# Exploring side-chain swaps in a minibinder against ferrous iron transport protein A

The starting design was an 80-residue helical minibinder, modelled against the strands and neighbouring loops of ferrous iron transport protein A from Pseudomonadota.

Target sequence: MTSTRPSTTHRTTLADLPKGARATILGMPESASQMITQHMHRLAELGFLPGEVVRVVALGIPTGDPIAVRLGRATFALRRFEAALIEVEMPPRHGRTS

Starting binder: DELRREIEQAVSSHEDDDAESAYDVMFVLNVIAKENADRLTREQRRLLRRYAERAYRKGRNYGGNIRRYYRDVLRILRRQ

The predicted pose of the binder on its target:
């Protein structure tokens, strides 16, 4: 096995982010389930769209459900299964001074 | 005002006429109050209190953490 260095970003879902994490939304999957598609449509209407930045603010006790997320100037409670639909990319943590 | 809109959106985004929705509203209001505790205006405090009381009345029989979240909001609103 050769050394594999990950890129400067990390892809996961919103449901897997720890409290305090920030990430950029990549999108949501296609689904044959009408129920899942309805959930994704609602999330898109709320503003969970590619390119948007989201931050996990709080996790519900004890299960980690619901998840409080901040999107722009809005805060939402998402169920864990809803958050799992939202693919995100975490930027590397670099100090940048421009 | 920006925070007023955030509070109103949180309520409307989870507004259903059942106890589970009221629980989610209370959870979000708890988060908003904690995130802004040091900078709440008097008007924002009154708004948060009103919605938290409404959510508690609707959801108190759901059980779980709603009472704790409500108590946390009230404690934050009393500071200063």
């Amino acid at each position: 096995m050769t050394s594999t260095r990950p890129s400067t970003t990390h892809r996961t879902t919103l449901a897997d982010l720890p409290k305090g994490a920030r990430a950029t939304i990549l999108g949501m999957p296609e689904s044959a389930s009408q129920m899942i598609t309805q959930h994704m449509h609602r999330l898109a209407e709320l503003g969970f769209l590619p390119g948007e930045v989201v931050r996990v603010v709080a996790l519900g006790i004890p299960t980690g459900d619901p998840i409080a997320v901040r999107l722009g100037r809005a805060t939402f409670a998402l169920r864990r299964f809803e958050a799992a639909l939202i693919e995100v990319e975490m930027p590397p943590r670099h100090g940048r001074t421009s | 005002d920006e925070l007023r809109r955030e509070i109103e959106q949180a309520v409307s985004s989870h507004e259903d006429d059942d106890a589970e929705s009221a629980y989610d509203v209370m959870f979000v209001l708890n988060v908003i109050a904690k995130e802004n505790a040091d900078r709440l205006t008097r008007e924002q405090r009154r708004l948060l209190r009103r919605y938290a009381e409404r959510a508690y009345r609707k959801g108190r029989n759901y059980g779980g953490n709603i009472r704790r979240y409500y108590r946390d909001v009230l404690r934050i609103l009393r500071r200063q």

Binder helix 2 laid F27 and V28 across the target's strands, while E20 and D24 paired with target R79. Helix 1 offered glutamates to target R70 and R73, and helix 4 reached target I61. Residues belong to the binder unless labelled as the target's. All structures and outcomes here are predictions, with no experimental measurements behind them.

## 1. E6V/E35Q

E6 formed a salt bridge with target R70 and a hydrogen bond to target T75, while E35 grazed target V57. The predicted effect of E6V/E35Q on binding was strongly negative. No reliable pose emerged, possibly because valine can make neither of E6's polar interactions.

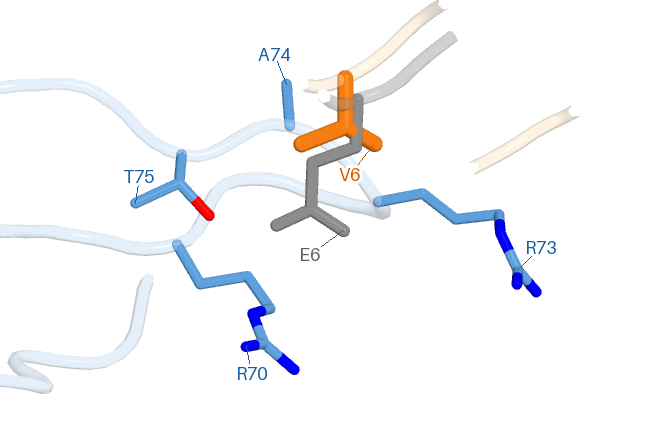
E6V beside target R70, R73, A74 and T75, with the old side chain gray, the new one orange and target residues blue. Dashes in these pictures mark polar contacts in a single prediction; only those that persist from model to model count as bonds in the text.

## 2. A10Q/Y69V

A10 brushed target T75, and Y69 lay at the edge of target G60 and I61. A10Q/Y69V registered as a large computed regression from the starting design. The binder could not be placed with confidence, and those faint original contacts do not explain why.

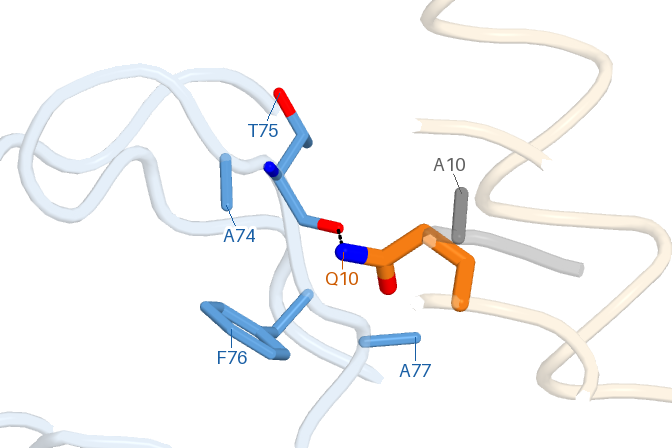
A10Q near target A74, T75, F76 and A77.

## 3. D24T/F27L

D24 rested on target A77 and paired with target R79, while F27 covered target A58, L59, G60, P66 and A68. In the modelled complex, D24T/F27L bound far less favorably than the starting design. Its position was uncertain. Losing the charge, the broad aromatic surface or both may have been responsible.

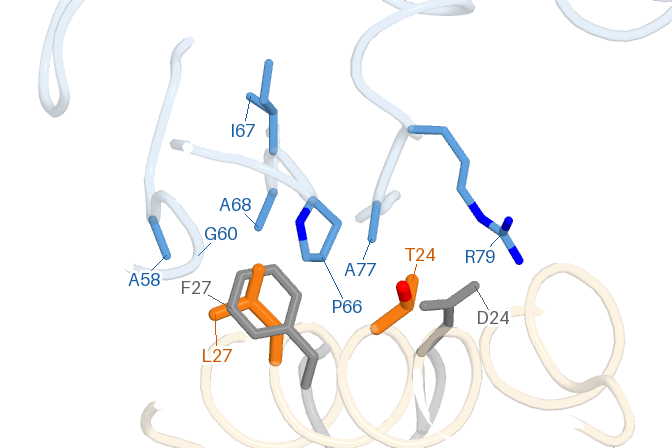
D24T and F27L with target A58, G60, P66, A68, A77 and R79.

## 4. E6L/F27Y

This candidate replaced E6, the partner of target R70 and T75, and added a hydroxyl to the ring lying against target P66 and A68. E6L/F27Y was predicted to bind much less avidly than the starting design. No dependable pose was found. Leucine cannot form a salt bridge, and the hydroxyl may have suited the nonpolar patch poorly.

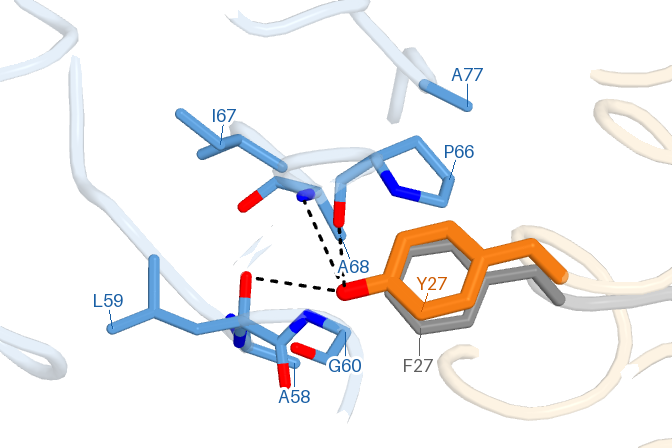
F27Y against target A58, L59, G60, P66 and A68.

## 5. E6Y/R68I

Here the swap at E6, which bonded to target R70 and T75, accompanied one at R68, which had no lasting target contact. E6Y/R68I was a much weaker predicted binder than the starting design. Its placement was unresolved. Losing the glutamate again seemed a likely cause, although R68I could have disturbed the binder itself.

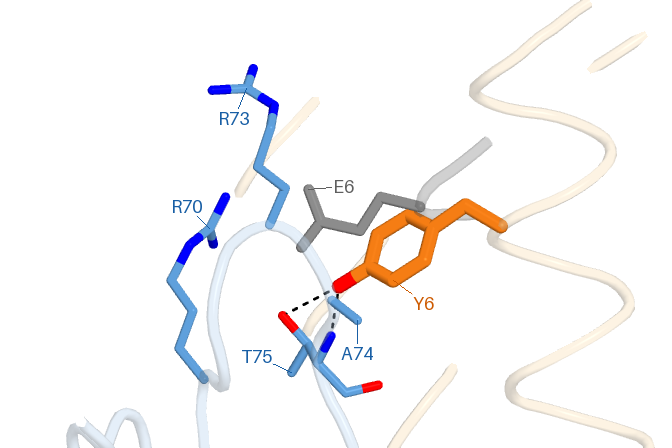
E6Y beside target R70, R73, A74 and T75.

## 6. E2R/F27L

E2 formed a salt bridge with target R73, and F27 covered the patch around target P66. The computed effect of E2R/F27L on binding was sharply negative. There was no trustworthy pose to inspect, but repulsion between arginines and leucine's smaller surface were both plausible causes.

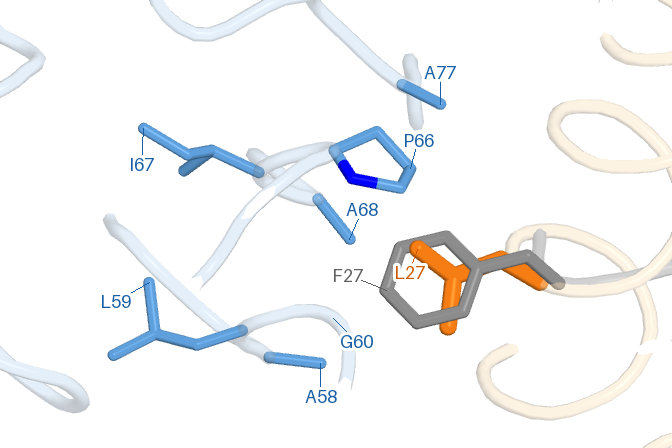
F27L against target A58, L59, G60, P66 and A68.

## 7. E20R/V28M

On helix 2, E20 paired with target R79, and V28 sat against target T75, F76 and A77. E20R/V28M brought essentially no predicted change, so the starting design stayed.

M28 kept valine's partners. R20 formed a salt bridge with target D65 but lay near the like charge of target R79, which gained a hydrogen bond from S21. Losses elsewhere, including E6's bridge to target R70, may have offset the gains.

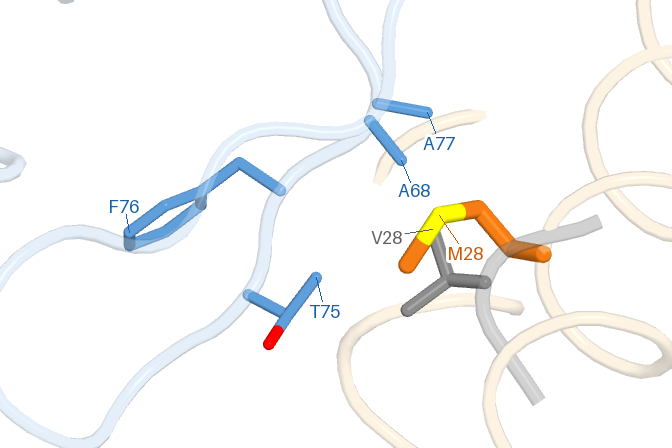
V28M against target A68, T75, F76 and A77.

## 8. E6L/F27W

This candidate removed the carboxylate facing target R70 and enlarged the ring over target A58 through G60. In the models, E6L/F27W bound far less favorably than the starting design. No convincing arrangement emerged. Tryptophan may have fitted poorly, but the loss of E6 could also account for the result.

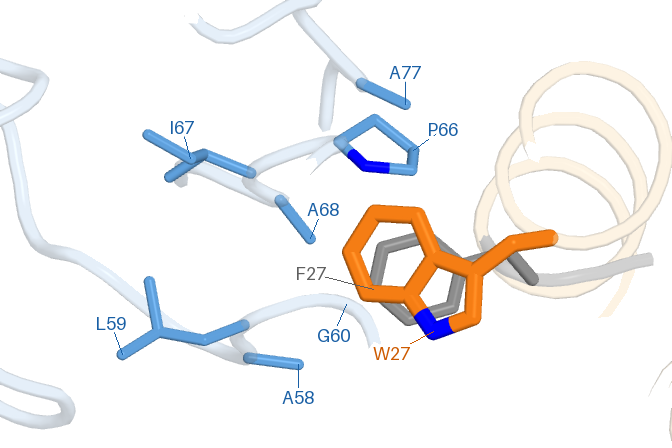
F27W against target A58, L59, G60, P66 and A68.

## 9. E6W/S13L

E6 held target R70 and T75, while S13, in the loop after helix 1, touched target F76. E6W/S13L was expected to bind much less avidly than the starting design. Like every candidate lacking E6, it had no reliable pose. This suggested that the glutamate mattered, though it was never swapped alone.

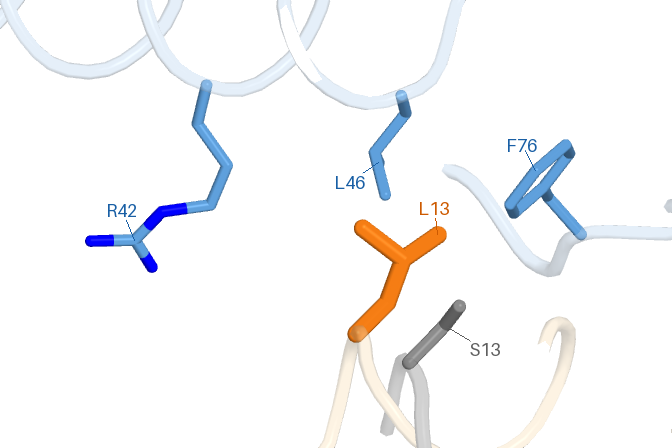
S13L near target R42, L46 and F76, with the variant laid onto the earlier design's pose.

## 10. E20R/N65Q

E20 paired with target R79, and N65 on helix 4 hydrogen-bonded to the backbone of target I61. E20R/N65Q was a far stronger predicted binder and became the best design so far, with both swaps carried forward.

The longer Q65 lay against target I61. R20 again bridged to target D65 despite nearby target R79, and S21 again hydrogen-bonded to that arginine. H14 lost contact with target F76. Since E20R/V28M had been neutral, Q65 may have supplied the gain, or M28 may have masked a benefit of R20.

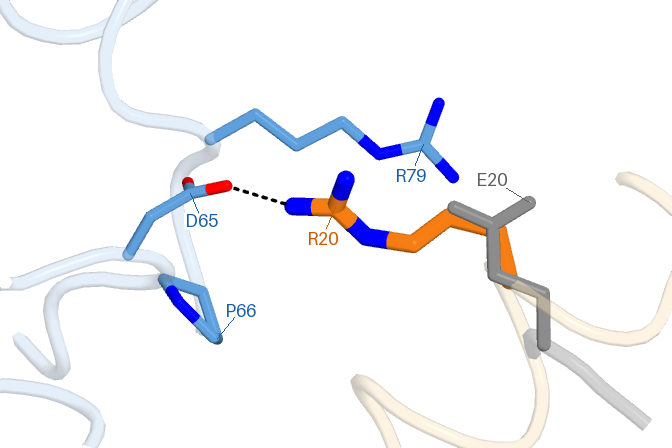
E20R beside target D65, P66 and R79.

## 11. E35Q/R71D

In the new best design, E35 rested against target V57, and R71 had no persistent target partner. The predicted effect of E35Q/R71D on binding was neutral, and neither swap was kept. Q35 retained the contact and D71 stayed off the interface, suggesting that neither original charge was essential.

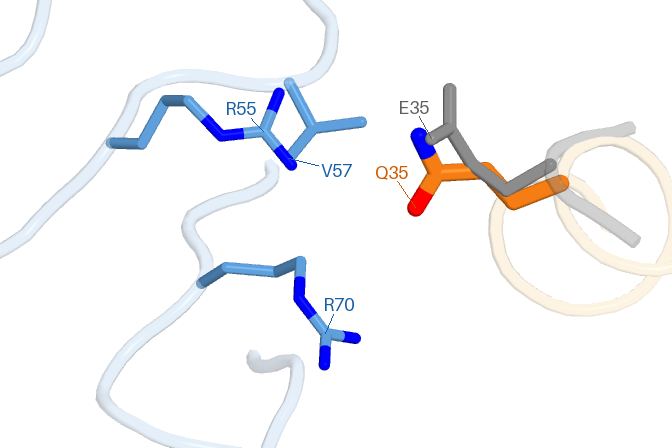
E35Q near target R55, V57 and R70.

## 12. E15P/D18S

In the loop before helix 2, E15 formed a salt bridge with target R42, and D18 skimmed target R79. E15P/D18S was a computed improvement on the best design so far, and both swaps were carried forward.

P15 nestled against target R42 and R79, S18 remained peripheral, and S13 gained contact with target L46. Proline restricts the backbone, so a steadier loop may have outweighed the lost salt bridge, although neither swap was tested alone.

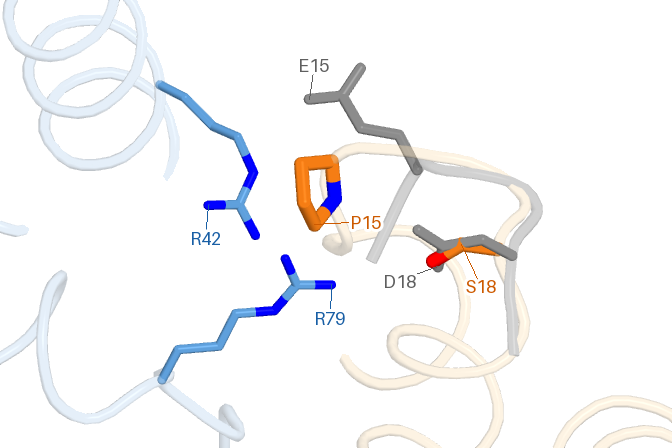
E15P and D18S near target R42 and R79, with the old binder laid onto the new pose.

## 13. E2Y/E35L

E2 lay along target R73 and paired with its charge, while E35 touched target V57. In the modelled complex, E2Y/E35L bound about as favorably as the best design so far and was not kept.

Y2 still leaned on target R73, perhaps because aromatic rings also suit arginine. L35 and V31 lost steady contact with target V57, while F27 gained target A77, possibly in compensation.

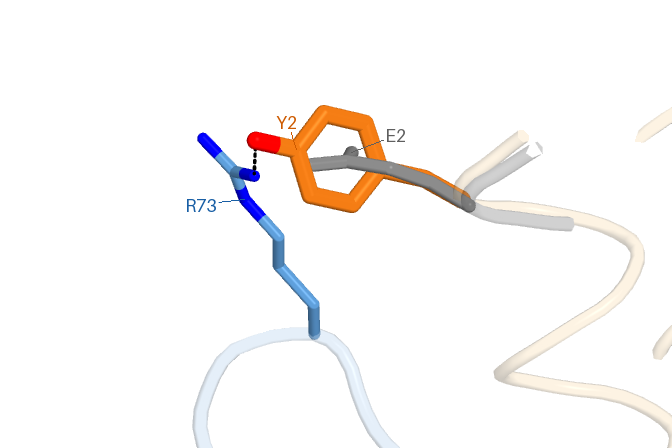
E2Y beside target R73.

## 14. A10V/P15R

A10 only grazed target T75, whereas P15 sat against target R42 and R79. A10V/P15R was predicted to bind less avidly than the best design so far.

V10 remained a marginal contact. R15 reached target E82 for a salt bridge but also approached both target arginines. Repulsion, a looser loop or extra bulk at position 10 may have outweighed the new pairing.

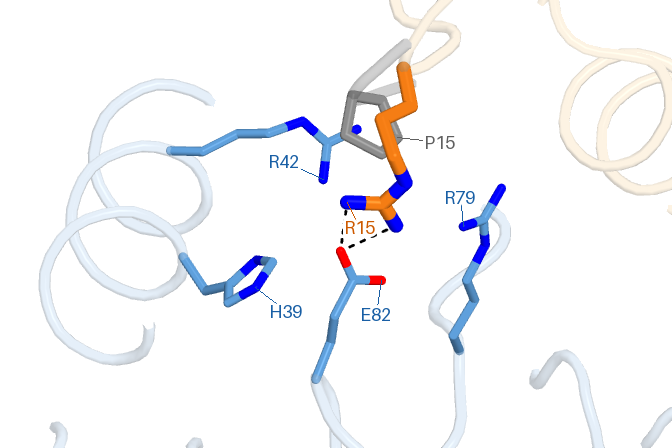
P15R among target H39, R42, R79 and E82.

## 15. A10L/V28I

A10 brushed target T75, and V28 pressed against target T75 and F76. A10L/V28I was a much weaker predicted binder than the best design so far.

L10 still scarcely reached the target, while I28 added target A68 and A77. However, E2, E6 and V31 lost their packing against target R73, T75 and A68, respectively. The larger side chains may have nudged the helices out of place.

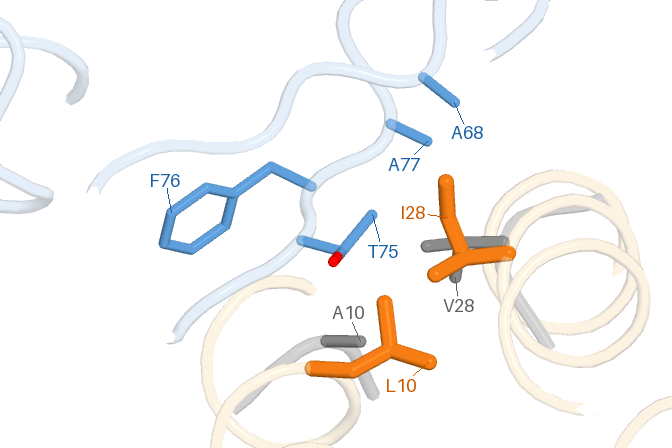
A10L and V28I with target A68, T75, F76 and A77.

## 16. H14F/Y69K

H14 rested on target A77, and Y69 now hydrogen-bonded to the backbone of target I61. The computed effect of H14F/Y69K on binding was strongly negative.

F14 kept its neighbour, but K69 made no steady contact, and F27 lost target I67. Both candidates lacking Y69 fared badly, hinting that tyrosine helped seat helix 4, though each carried a second swap.

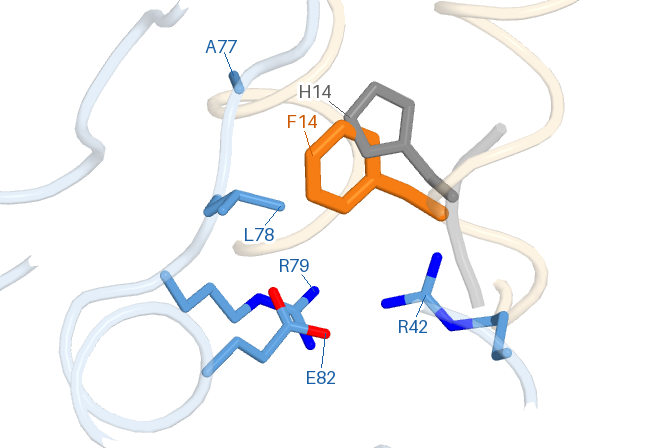
H14F near target R42, A77, L78, R79 and E82.

## 17. D16V/S18T

Loop residues D16 and S18 both lay at the fringe of target R79. D16V/S18T was a large predicted regression from the best design so far.

V16 had no lasting contact and T18 stayed peripheral. H14 gained contacts, but P15 left target R42, and E6 and I32 lost their packing against target T75. The two β-branched side chains may have reshaped the loop.

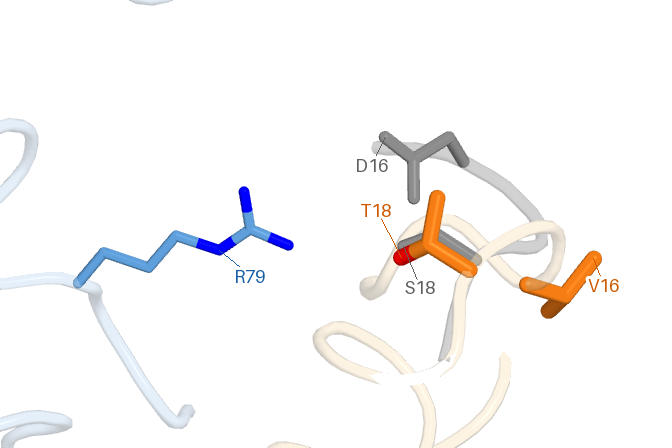
D16V and S18T near target R79.

## The final design

The best design overall was candidate 12, carrying E15P/D18S/E20R/N65Q. It was predicted to bind far better than the start, with a confidently modelled interface.

Final binder: DELRREIEQAVSSHPDDSARSAYDVMFVLNVIAKENADRLTREQRRLLRRYAERAYRKGRNYGGQIRRYYRDVLRILRRQ

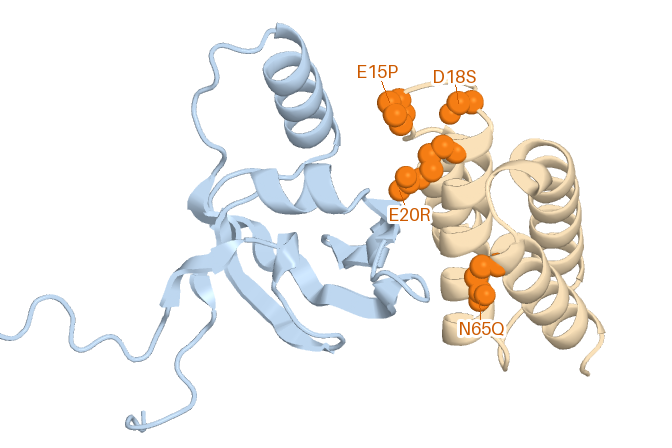
The final complex, with the target pale blue, the binder pale orange and side chains that differ from the start as orange spheres.

## What this target wants

The predictions favor a nonpolar centre on helix 2, with phenylalanine at 27 over target A58–G60 and P66–A68, flanked by V28, V31 and I32. Around it they favor acidic E6 and D24 facing target R70 and R79, R20 reaching target D65, and S21 hydrogen-bonding to target R79. At the edges, the preferred design set Q65 and Y69 against target I61 and had a loop containing P15 and S18. Positions 2, 35 and 71 tolerated some change.

Because swaps came in pairs, individual preferences remain inferences. The predictions argue against replacing E6, F27 or Y69, enlarging A10, placing arginine at 2 or 15 beside the target's arginines, or introducing β-branched residues at 16 and 18 together.